Researcher: The target is a 2Fe-2S iron-sulfur cluster binding domain-containing protein from Sphingomonadales.

Target sequence: MTLVTVRRRDGTTQSLDWTGAGSLMEALRDAGHDVAGTCGGSCSCGTCHVYVDADAVAGLVAASEDERDMLDALADVVAVTPCSRLACQLRCDGRAALAIEIAPQP

Starting nanobody: QVQLVESGGGSAQPGGSLRLSCAVSGSSGTIQNMGWFRQAPGKQRELVARIAVIGDTKNYADSVKGRFTISRDNGWNTVYLQSNSLKPEDSAVYYCNVLLWDYEEGIFQLYWGQGTQVTVSS

Predicted starting complex, target first:
């Protein structure tokens, strides 16, 4: 179980318990965060784009080719940084805590 | 719904040129960028070139800079790749893609074409 601290697009912060059989995207959506869409883990949609805390990002599973392709495409419309990930590609890995920020939409 | 159709592939001699086209139809979203990628047998797919709507900004892979030029029509219905000074290592299946913003769904969507073969003789 991971305690996720979520900074929302409006600047507010909420916590959720990620106990998760699913990805971070499902956990965020189930908790009512605005990560809508039908991406289903396929990297076909960019609404699950989050910034992971810089201290944690290197310890996450490496981005796949499909995830990098989507993030590279998104770079023309939103800020993409070395901390950018698609939440649909992240699984709960037993860490105690994770801080993220939901990326802006156009 | 959204379809991307690549054309203009084929065979070329080293030093030759090909002009690839990618036509986008059925789009219900706002196009954000369009790009060309390629994949040779046994290799990972790689970016060749991308053009963004905002700023009309172009990006190229180092391996094609100075030889390839990406362009588009005025309506963003077609993107082109002018591929000059072709080398055998440019042989690959070339794919176009498009990033759309769907205002109704509030999502980005990335669509891919089916690919067109480019073969440069050795």
């Amino acid at each position: 179980m991971t305690l996720v601290t979520v900074r929302r697009r409006d600047g507010t912060t909420q916590s959720l318990d990620w106990t998760g059989a699913g990805s971070l995207m499902e956990a965020l959506r189930d908790a009512g965060h605005d990560v809508a869409g039908t991406c289903g883990g396929s990297c076909s949609c960019g609404t699950c784009h989050v910034y992971v805390d810089a201290d944690a990002v290197a310890g996450l599973v490496a981005a796949s080719e499909d995830e990098r392709d989507m993030l590279d495409a998104l770079a023309d419309v939103v800020a993409v940084t070395p901390c950018s990930r698609l939440a649909c590609q992240l699984r709960c890995d037993g860490r105690a805590a994770l801080a993220i920020e939901i990326a802006p939409q156009p | 719904q959204v379809q991307l159709v690549e054309s203009g592939g084929g065979s070329a001699q080293p030093g030759g040129s090909l002009r690839l086209s990618c036509a986008v139809s059925g789009s219900s979203g706002t196009i954000q960028n369009m790009g060309w990628f390629r994949q040779a047998p046994g290799k990972q797919r790689e970016l060749v070139a991308r053009i963004a709507v905002i700023g009309d900004t172009k990006n190229y892979a180092d391996s094609v800079k100075g030889r390839f030029t990406i362009s588009r029509d005025n309506g963003w219905n077609t993107v082109y790749l002018q591929s000059n000074s072709l080398k055998p290592e440019d042989s690959a299946v070339y794919y176009c893609n498009v990033l759309l913003w769907d205002y109704e769904e509030g999502i980005f969507q990335l669509y891919w074409g089916q690919g067109t073969q480019v073969t440069v003789s050795s």

Modeller: All structures and binding outcomes here are computed predictions, and none has been measured.

Researcher: With each chain numbered sequentially, how does the binder's CDR2 substitution Arg50→Met fare?

Modeller: It is strongly disfavored by the calculation, so the starting design remains the baseline. Arg50 grazes the target's helical Asp72, Ala73 and Asp76, while the variant has no reliable pose. Methionine removes a positive charge beside acidic side chains, so lost electrostatic attraction is a plausible cause.

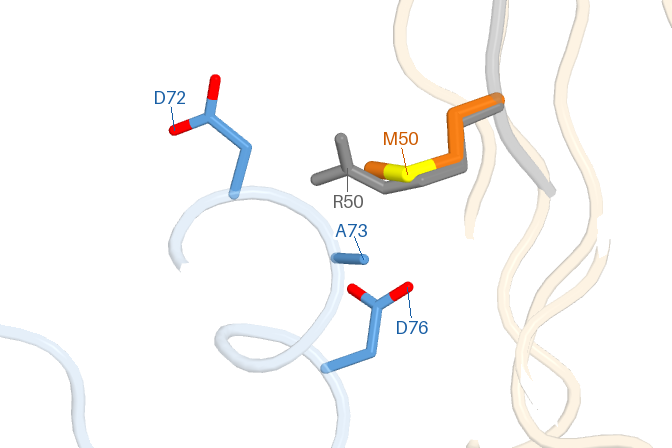
Arg50→Met overlaid on the baseline pose, with the old side chain gray, the new one orange, and target Asp72, Ala73 and Asp76 blue. In every panel, a dashed line is a polar contact in that particular model; the text goes by what most predictions agree on, which may be fewer bonds.

Researcher: What about Gly106→Val + Leu110→Ala in CDR3?

Modeller: The calculation strongly disfavors the pair, and it is dropped. Gly106 lightly touches target Thr47 and Gln105. Leu110 rests against target Asp69 and Met70 and shares a backbone hydrogen bond with Ser44. The variant cannot be placed confidently. Valine may restrict the loop, or alanine may leave a gap, but their effects cannot be separated.

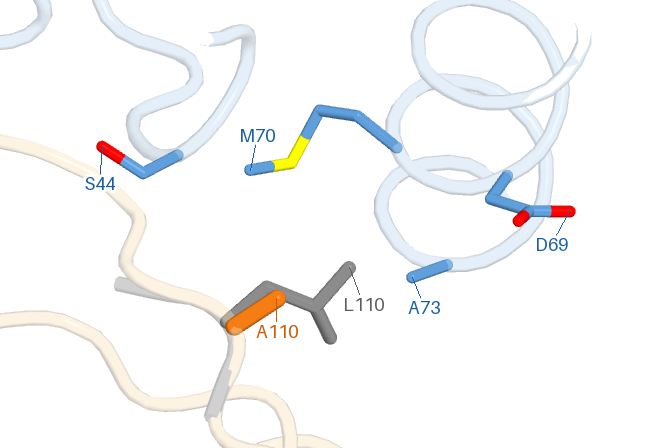
Leu110→Ala overlaid on the baseline pose, with target Ser44, Asp69, Met70 and Ala73.

Researcher: And Arg50→Ile + Phe108→Met, spanning CDR2 and CDR3?

Modeller: This is also strongly disfavored and discarded. Phe108 nestles against target Gly46, Leu74, Val77 and Pro106, a largely nonpolar patch, and the variant has no dependable pose. Losing Arg50 again is suspicious, although removing the aromatic ring could contribute.

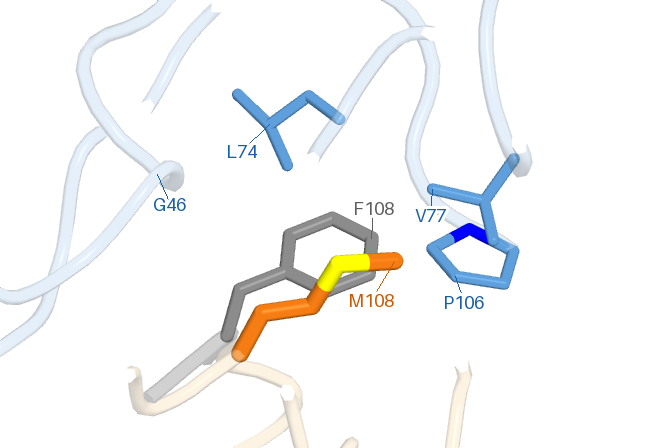
Phe108→Met overlaid on the baseline pose, with target Gly46, Leu74, Val77 and Pro106.

Researcher: What happens with Ile31→Val + Gln109→Met?

Modeller: The pair is favored by the calculation and becomes the baseline. Position 31, in CDR1, makes no stable target contact either way. In CDR3, Gln109 only brushes target Ser44, whereas methionine packs against Ser44 and Cys45. The binder's Leu99 also gains contact with target Met70. A flexible, nonpolar side chain may fit this target loop better, though neither substitution is isolated.

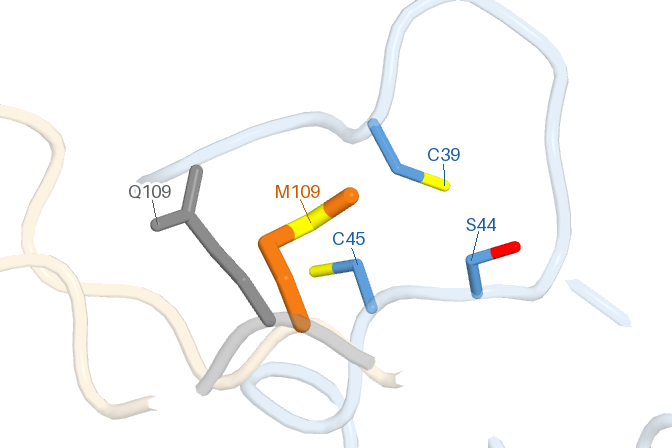
Gln109→Met with target Cys39, Ser44 and Cys45.

Researcher: How does Leu110→Asn do?

Modeller: It is strongly disfavored, so leucine stays. No trustworthy pose remains to compare with leucine's contacts at target Ser44, Asp69 and Met70. Asparagine could in principle make the same backbone hydrogen bond, which suggests that its polar side chain is a poor replacement against the target's methionine.

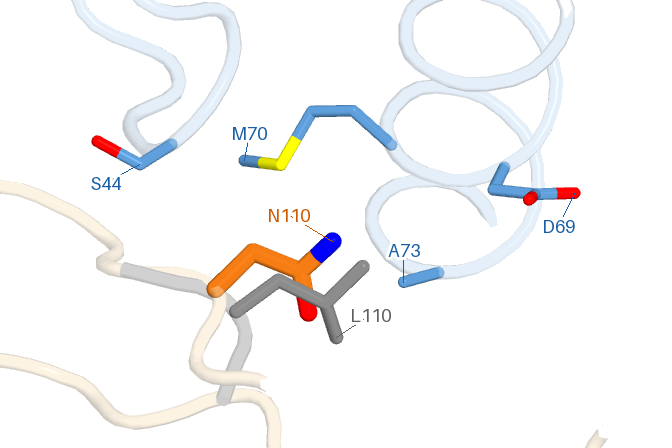
Leu110→Asn with target Ser44, Asp69, Met70 and Ala73.

Researcher: What about Ile107→Ala, also in CDR3?

Modeller: The calculation favors it, and it joins the baseline. Isoleucine presses on target Thr47, while alanine only skims Thr38 and Thr47. The binder also loses the packing of Leu99 on target Met70 and of Leu110 on target Asp69. These losses do not explain the improvement, though a smaller side chain might relieve crowding.

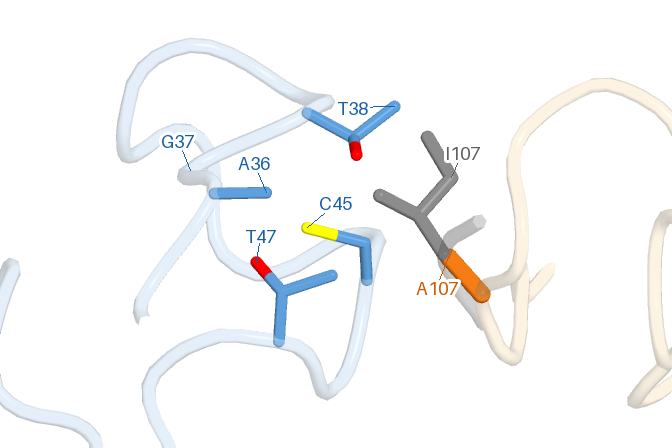
Ile107→Ala with target Ala36, Gly37, Thr38, Cys45 and Thr47.

Researcher: And Phe108→Met by itself?

Modeller: The result is essentially unchanged, and phenylalanine is retained. Methionine keeps the backbone hydrogen bond to target Gly46 and the packing against Val77 and Pro106, but loses Leu74. The binder's Leu99 regains target Met70, while its Trp101 loses target Pro106. This tolerance points toward Arg50→Ile as the problem in the earlier pair, although the baseline differs.

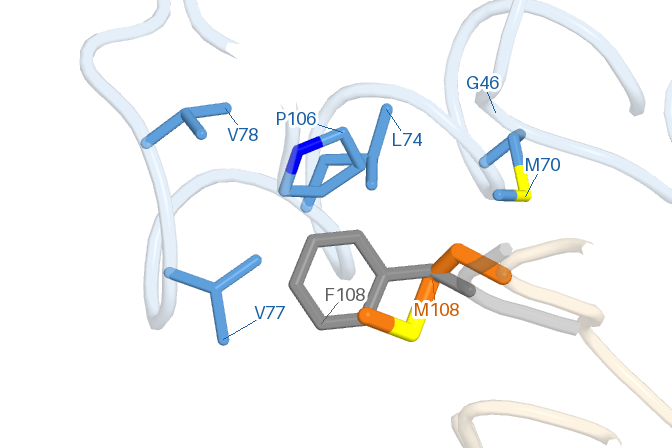
Phe108→Met with target Gly46, Met70, Leu74, Val77, Val78 and Pro106.

Researcher: What comes of Glu105→Leu + Met109→Ala in CDR3?

Modeller: That variant is disfavored by the calculation and set aside. Glu105 lies against target Thr38, which leucine scarcely reaches here. Met109 packs against target Cys45, while alanine merely grazes Ser44 and Cys45. The binder's Leu110 gains target Ala73, but looser packing along the target loop may outweigh that.

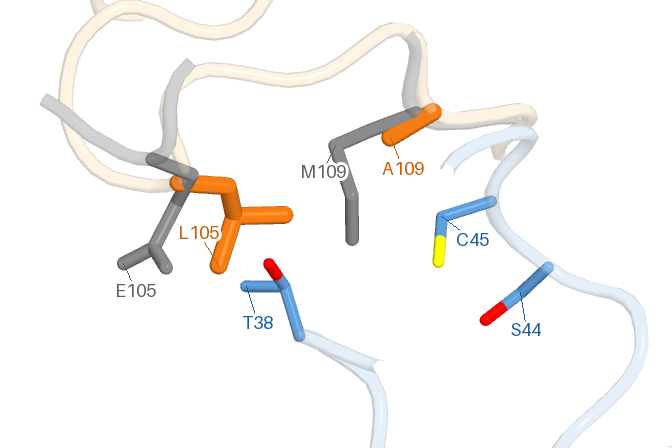
Glu105→Leu + Met109→Ala with target Thr38, Ser44 and Cys45.

Researcher: How about Phe108→Tyr + Met109→Val?

Modeller: The calculation disfavors it, so the baseline holds. Tyrosine preserves phenylalanine's contacts, and the binder's Leu110 gains target Asp69 and Ala73. Valine, however, loses the packing on target Cys45 and only brushes Ser44. Both variants that shorten Met109 fare worse, suggesting that reach matters, though tyrosine's hydroxyl could also be costly beside a nonpolar patch.

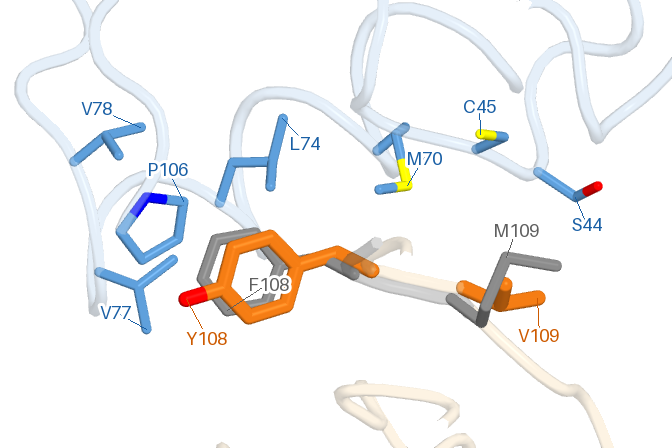
Phe108→Tyr + Met109→Val with target residues including Ser44, Cys45, Leu74, Val77 and Pro106.

Researcher: What does Thr57→Pro + Glu105→Leu do?

Modeller: It comes out about even, and neither substitution is kept. Position 57, in CDR2, has no persistent target contact before or after, and Leu105 lies against target Thr38 as glutamate does. Leucine therefore seems tolerable, making Met109→Ala the likelier liability in its earlier pairing.

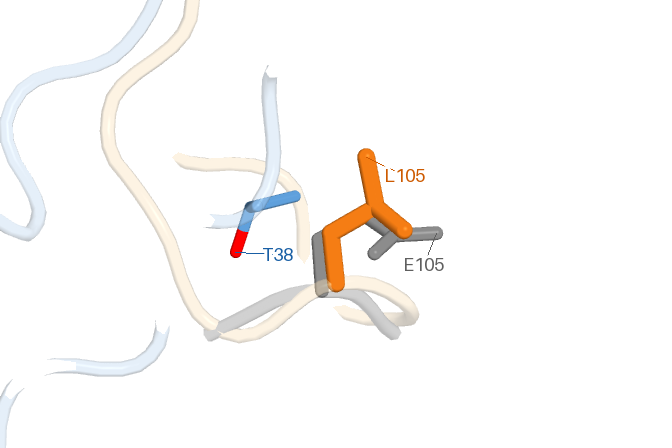
Glu105→Leu with target Thr38.

Researcher: And Asn33→Tyr in CDR1?

Modeller: It is strongly disfavored by the calculation, so asparagine stays. Asn33 hydrogen-bonds to the backbone of target Ala73 and to Asp76, against which it also packs. With tyrosine, no convincing pose emerges. The bulky ring probably cannot reproduce the small amide's hydrogen bonds so close to the helix.

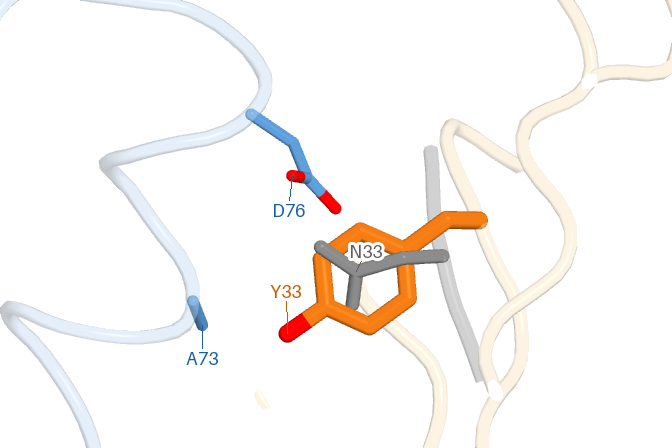
Asn33→Tyr with target Ala73 and Asp76.

Researcher: How does Phe108→Leu compare?

Modeller: It is disfavored and not adopted. Leucine keeps the backbone bond to target Gly46 and contact with Leu74 and Pro106, but loses Val77. The binder's Trp101 loses target Pro106, while its Leu99 and Ala107 gain target Met70 and Thr38, respectively. The tolerated methionine causes the same Trp101 loss yet still reaches Val77, so that reach may be the difference.

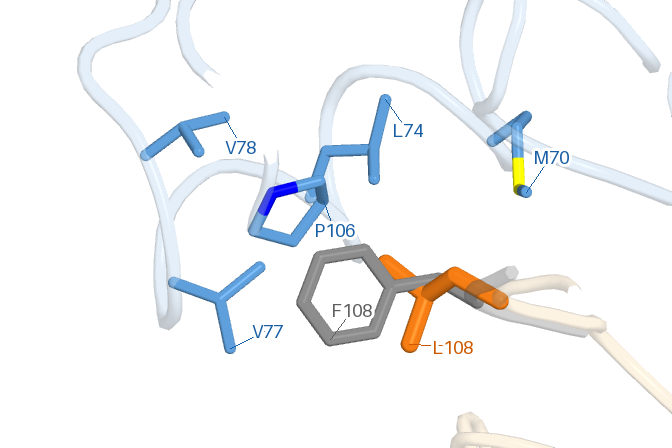
Phe108→Leu with target Met70, Leu74, Val77, Val78 and Pro106.

Researcher: What about Glu105→Leu + Gly106→Leu?

Modeller: The calculation favors this pair, and both enter the baseline. Leu105 maintains the contact with target Thr38, and Leu106 lightly touches target Gln105, where glycine has no stable contact in the preceding baseline. The earlier neutral result with Leu105 hints that Leu106 helps, perhaps by shaping the loop, but the gain may need both.

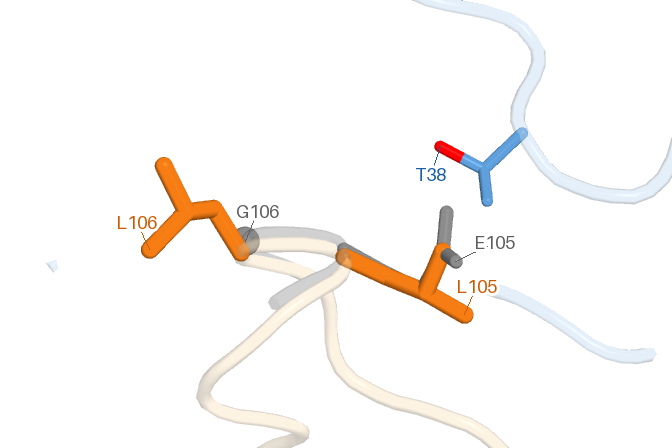
Glu105→Leu + Gly106→Leu with target Thr38.

Researcher: And the neighboring Glu104→Asp?

Modeller: The calculation is indifferent, so glutamate remains. Neither residue holds a contact with the target, and shortening the side chain preserves its charge. The binder's Leu110 picks up target Ala73 without evident benefit.

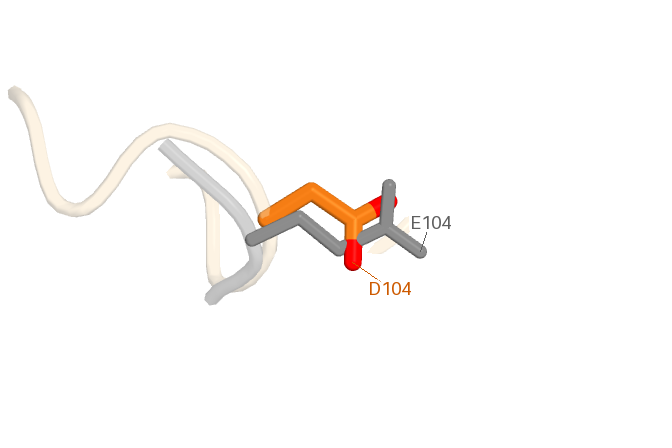
Glu104→Asp, with no target residue near enough to draw.

Researcher: What happens with Thr57→Arg?

Modeller: It is neither favored nor disfavored, and threonine stays. Neither side chain engages the target consistently. Adding positive charge seems to offer little at a position without an acidic partner in contact.

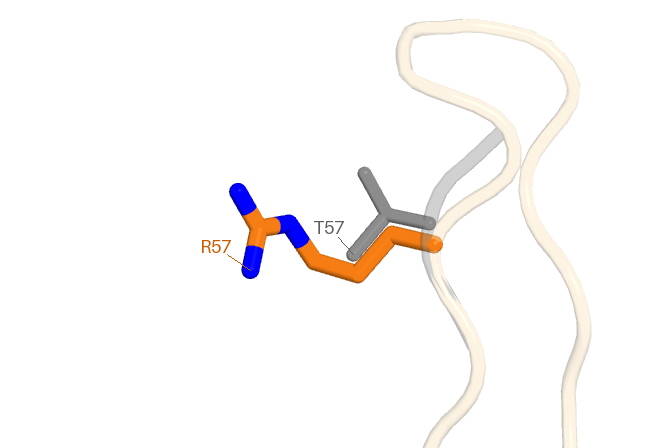
Thr57→Arg, with no target residue close enough to show.

Researcher: How does Gln32→Asp + Leu106→Ile fare?

Modeller: The calculation strongly disfavors it, leaving the baseline intact. Gln32, in CDR1, rests on target Val77, and Leu106 skims target Gln105, but the variant's placement is uncertain. Aspartate might be repelled by the target's nearby Asp76. Alternatively, isoleucine, branched near the backbone like the earlier valine at 106, might distort CDR3.

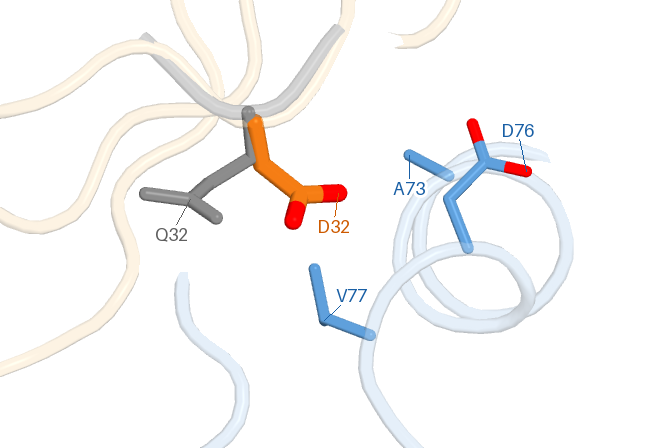
Gln32→Asp overlaid on the baseline pose, with target Ala73, Asp76 and Val77.

Researcher: What about Trp101→Leu in CDR3?

Modeller: It is favored by the calculation and carried forward. Leucine packs against target Pro106 as tryptophan does. Meanwhile, the binder's Met109 gains packing on target Thr38, and its Leu110 on target Ser44. The smaller hydrophobic residue may let CDR3 settle more closely against that target loop.

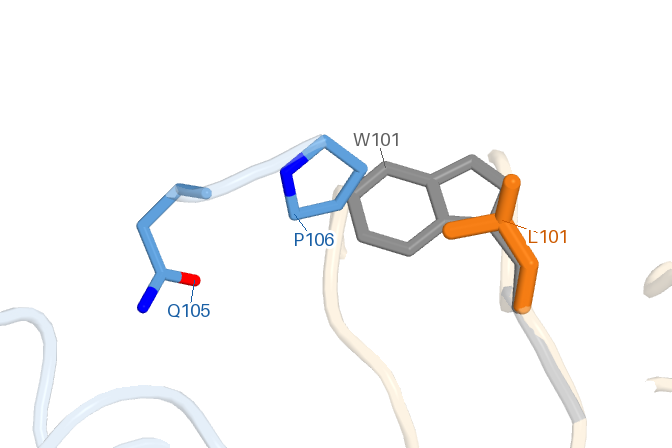
Trp101→Leu with target Gln105 and Pro106.

Researcher: Which design is best overall?

Modeller: The one carrying Ile31→Val + Trp101→Leu + Glu105→Leu + Gly106→Leu + Ile107→Ala + Gln109→Met. The calculation strongly favors it over the start, and its interface is confidently predicted.

Final sequence: QVQLVESGGGSAQPGGSLRLSCAVSGSSGTVQNMGWFRQAPGKQRELVARIAVIGDTKNYADSVKGRFTISRDNGWNTVYLQSNSLKPEDSAVYYCNVLLLDYELLAFMLYWGQGTQVTVSS

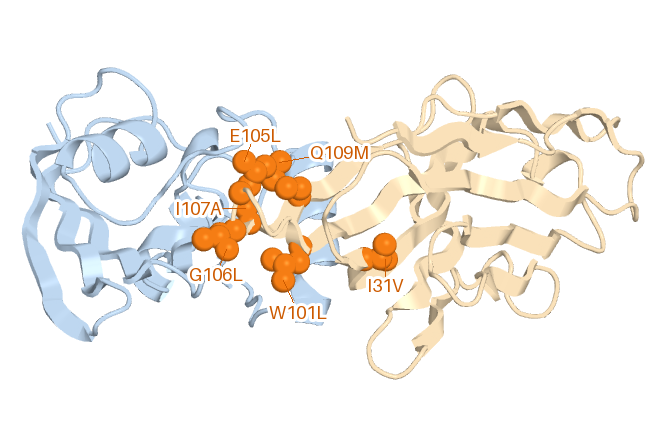
The final complex, with the target pale blue, the binder pale orange and the side chains that differ from the start as orange spheres.

Researcher: What does this target want from a binder?

Modeller: Along its acidic helical face, the predictions favor polar and positive partners. The binder's Asn33 hydrogen-bonds to target Ala73 and Asp76, its Arg50 meets Asp72, and its Gln32 rests on Val77. In the binder's framework, Arg45 forms salt bridges with target Asp66 and Asp69, and Trp112 lies against Asp69, though no variant tests either.

In CDR3, they favor nonpolar side chains of suitable size. Position 108 takes phenylalanine or methionine, both reaching target Val77. Met109 reaches target Thr38 and Cys45, and Leu110 covers target Met70, while the backbones at 108 and 110 bond to target Gly46 and Ser44. Smaller residues are preferred elsewhere, namely leucine at 101 and alanine at 107, and leucines at 105 and 106 are favored together.

The predictions argue against removing the binder's Arg50 charge, or placing a bulky ring at 33, leucine at 108 or asparagine at 110. Short side chains at 109 or 110, aspartate at 32, and valine or isoleucine at 106 also look risky, though that evidence comes only from paired substitutions.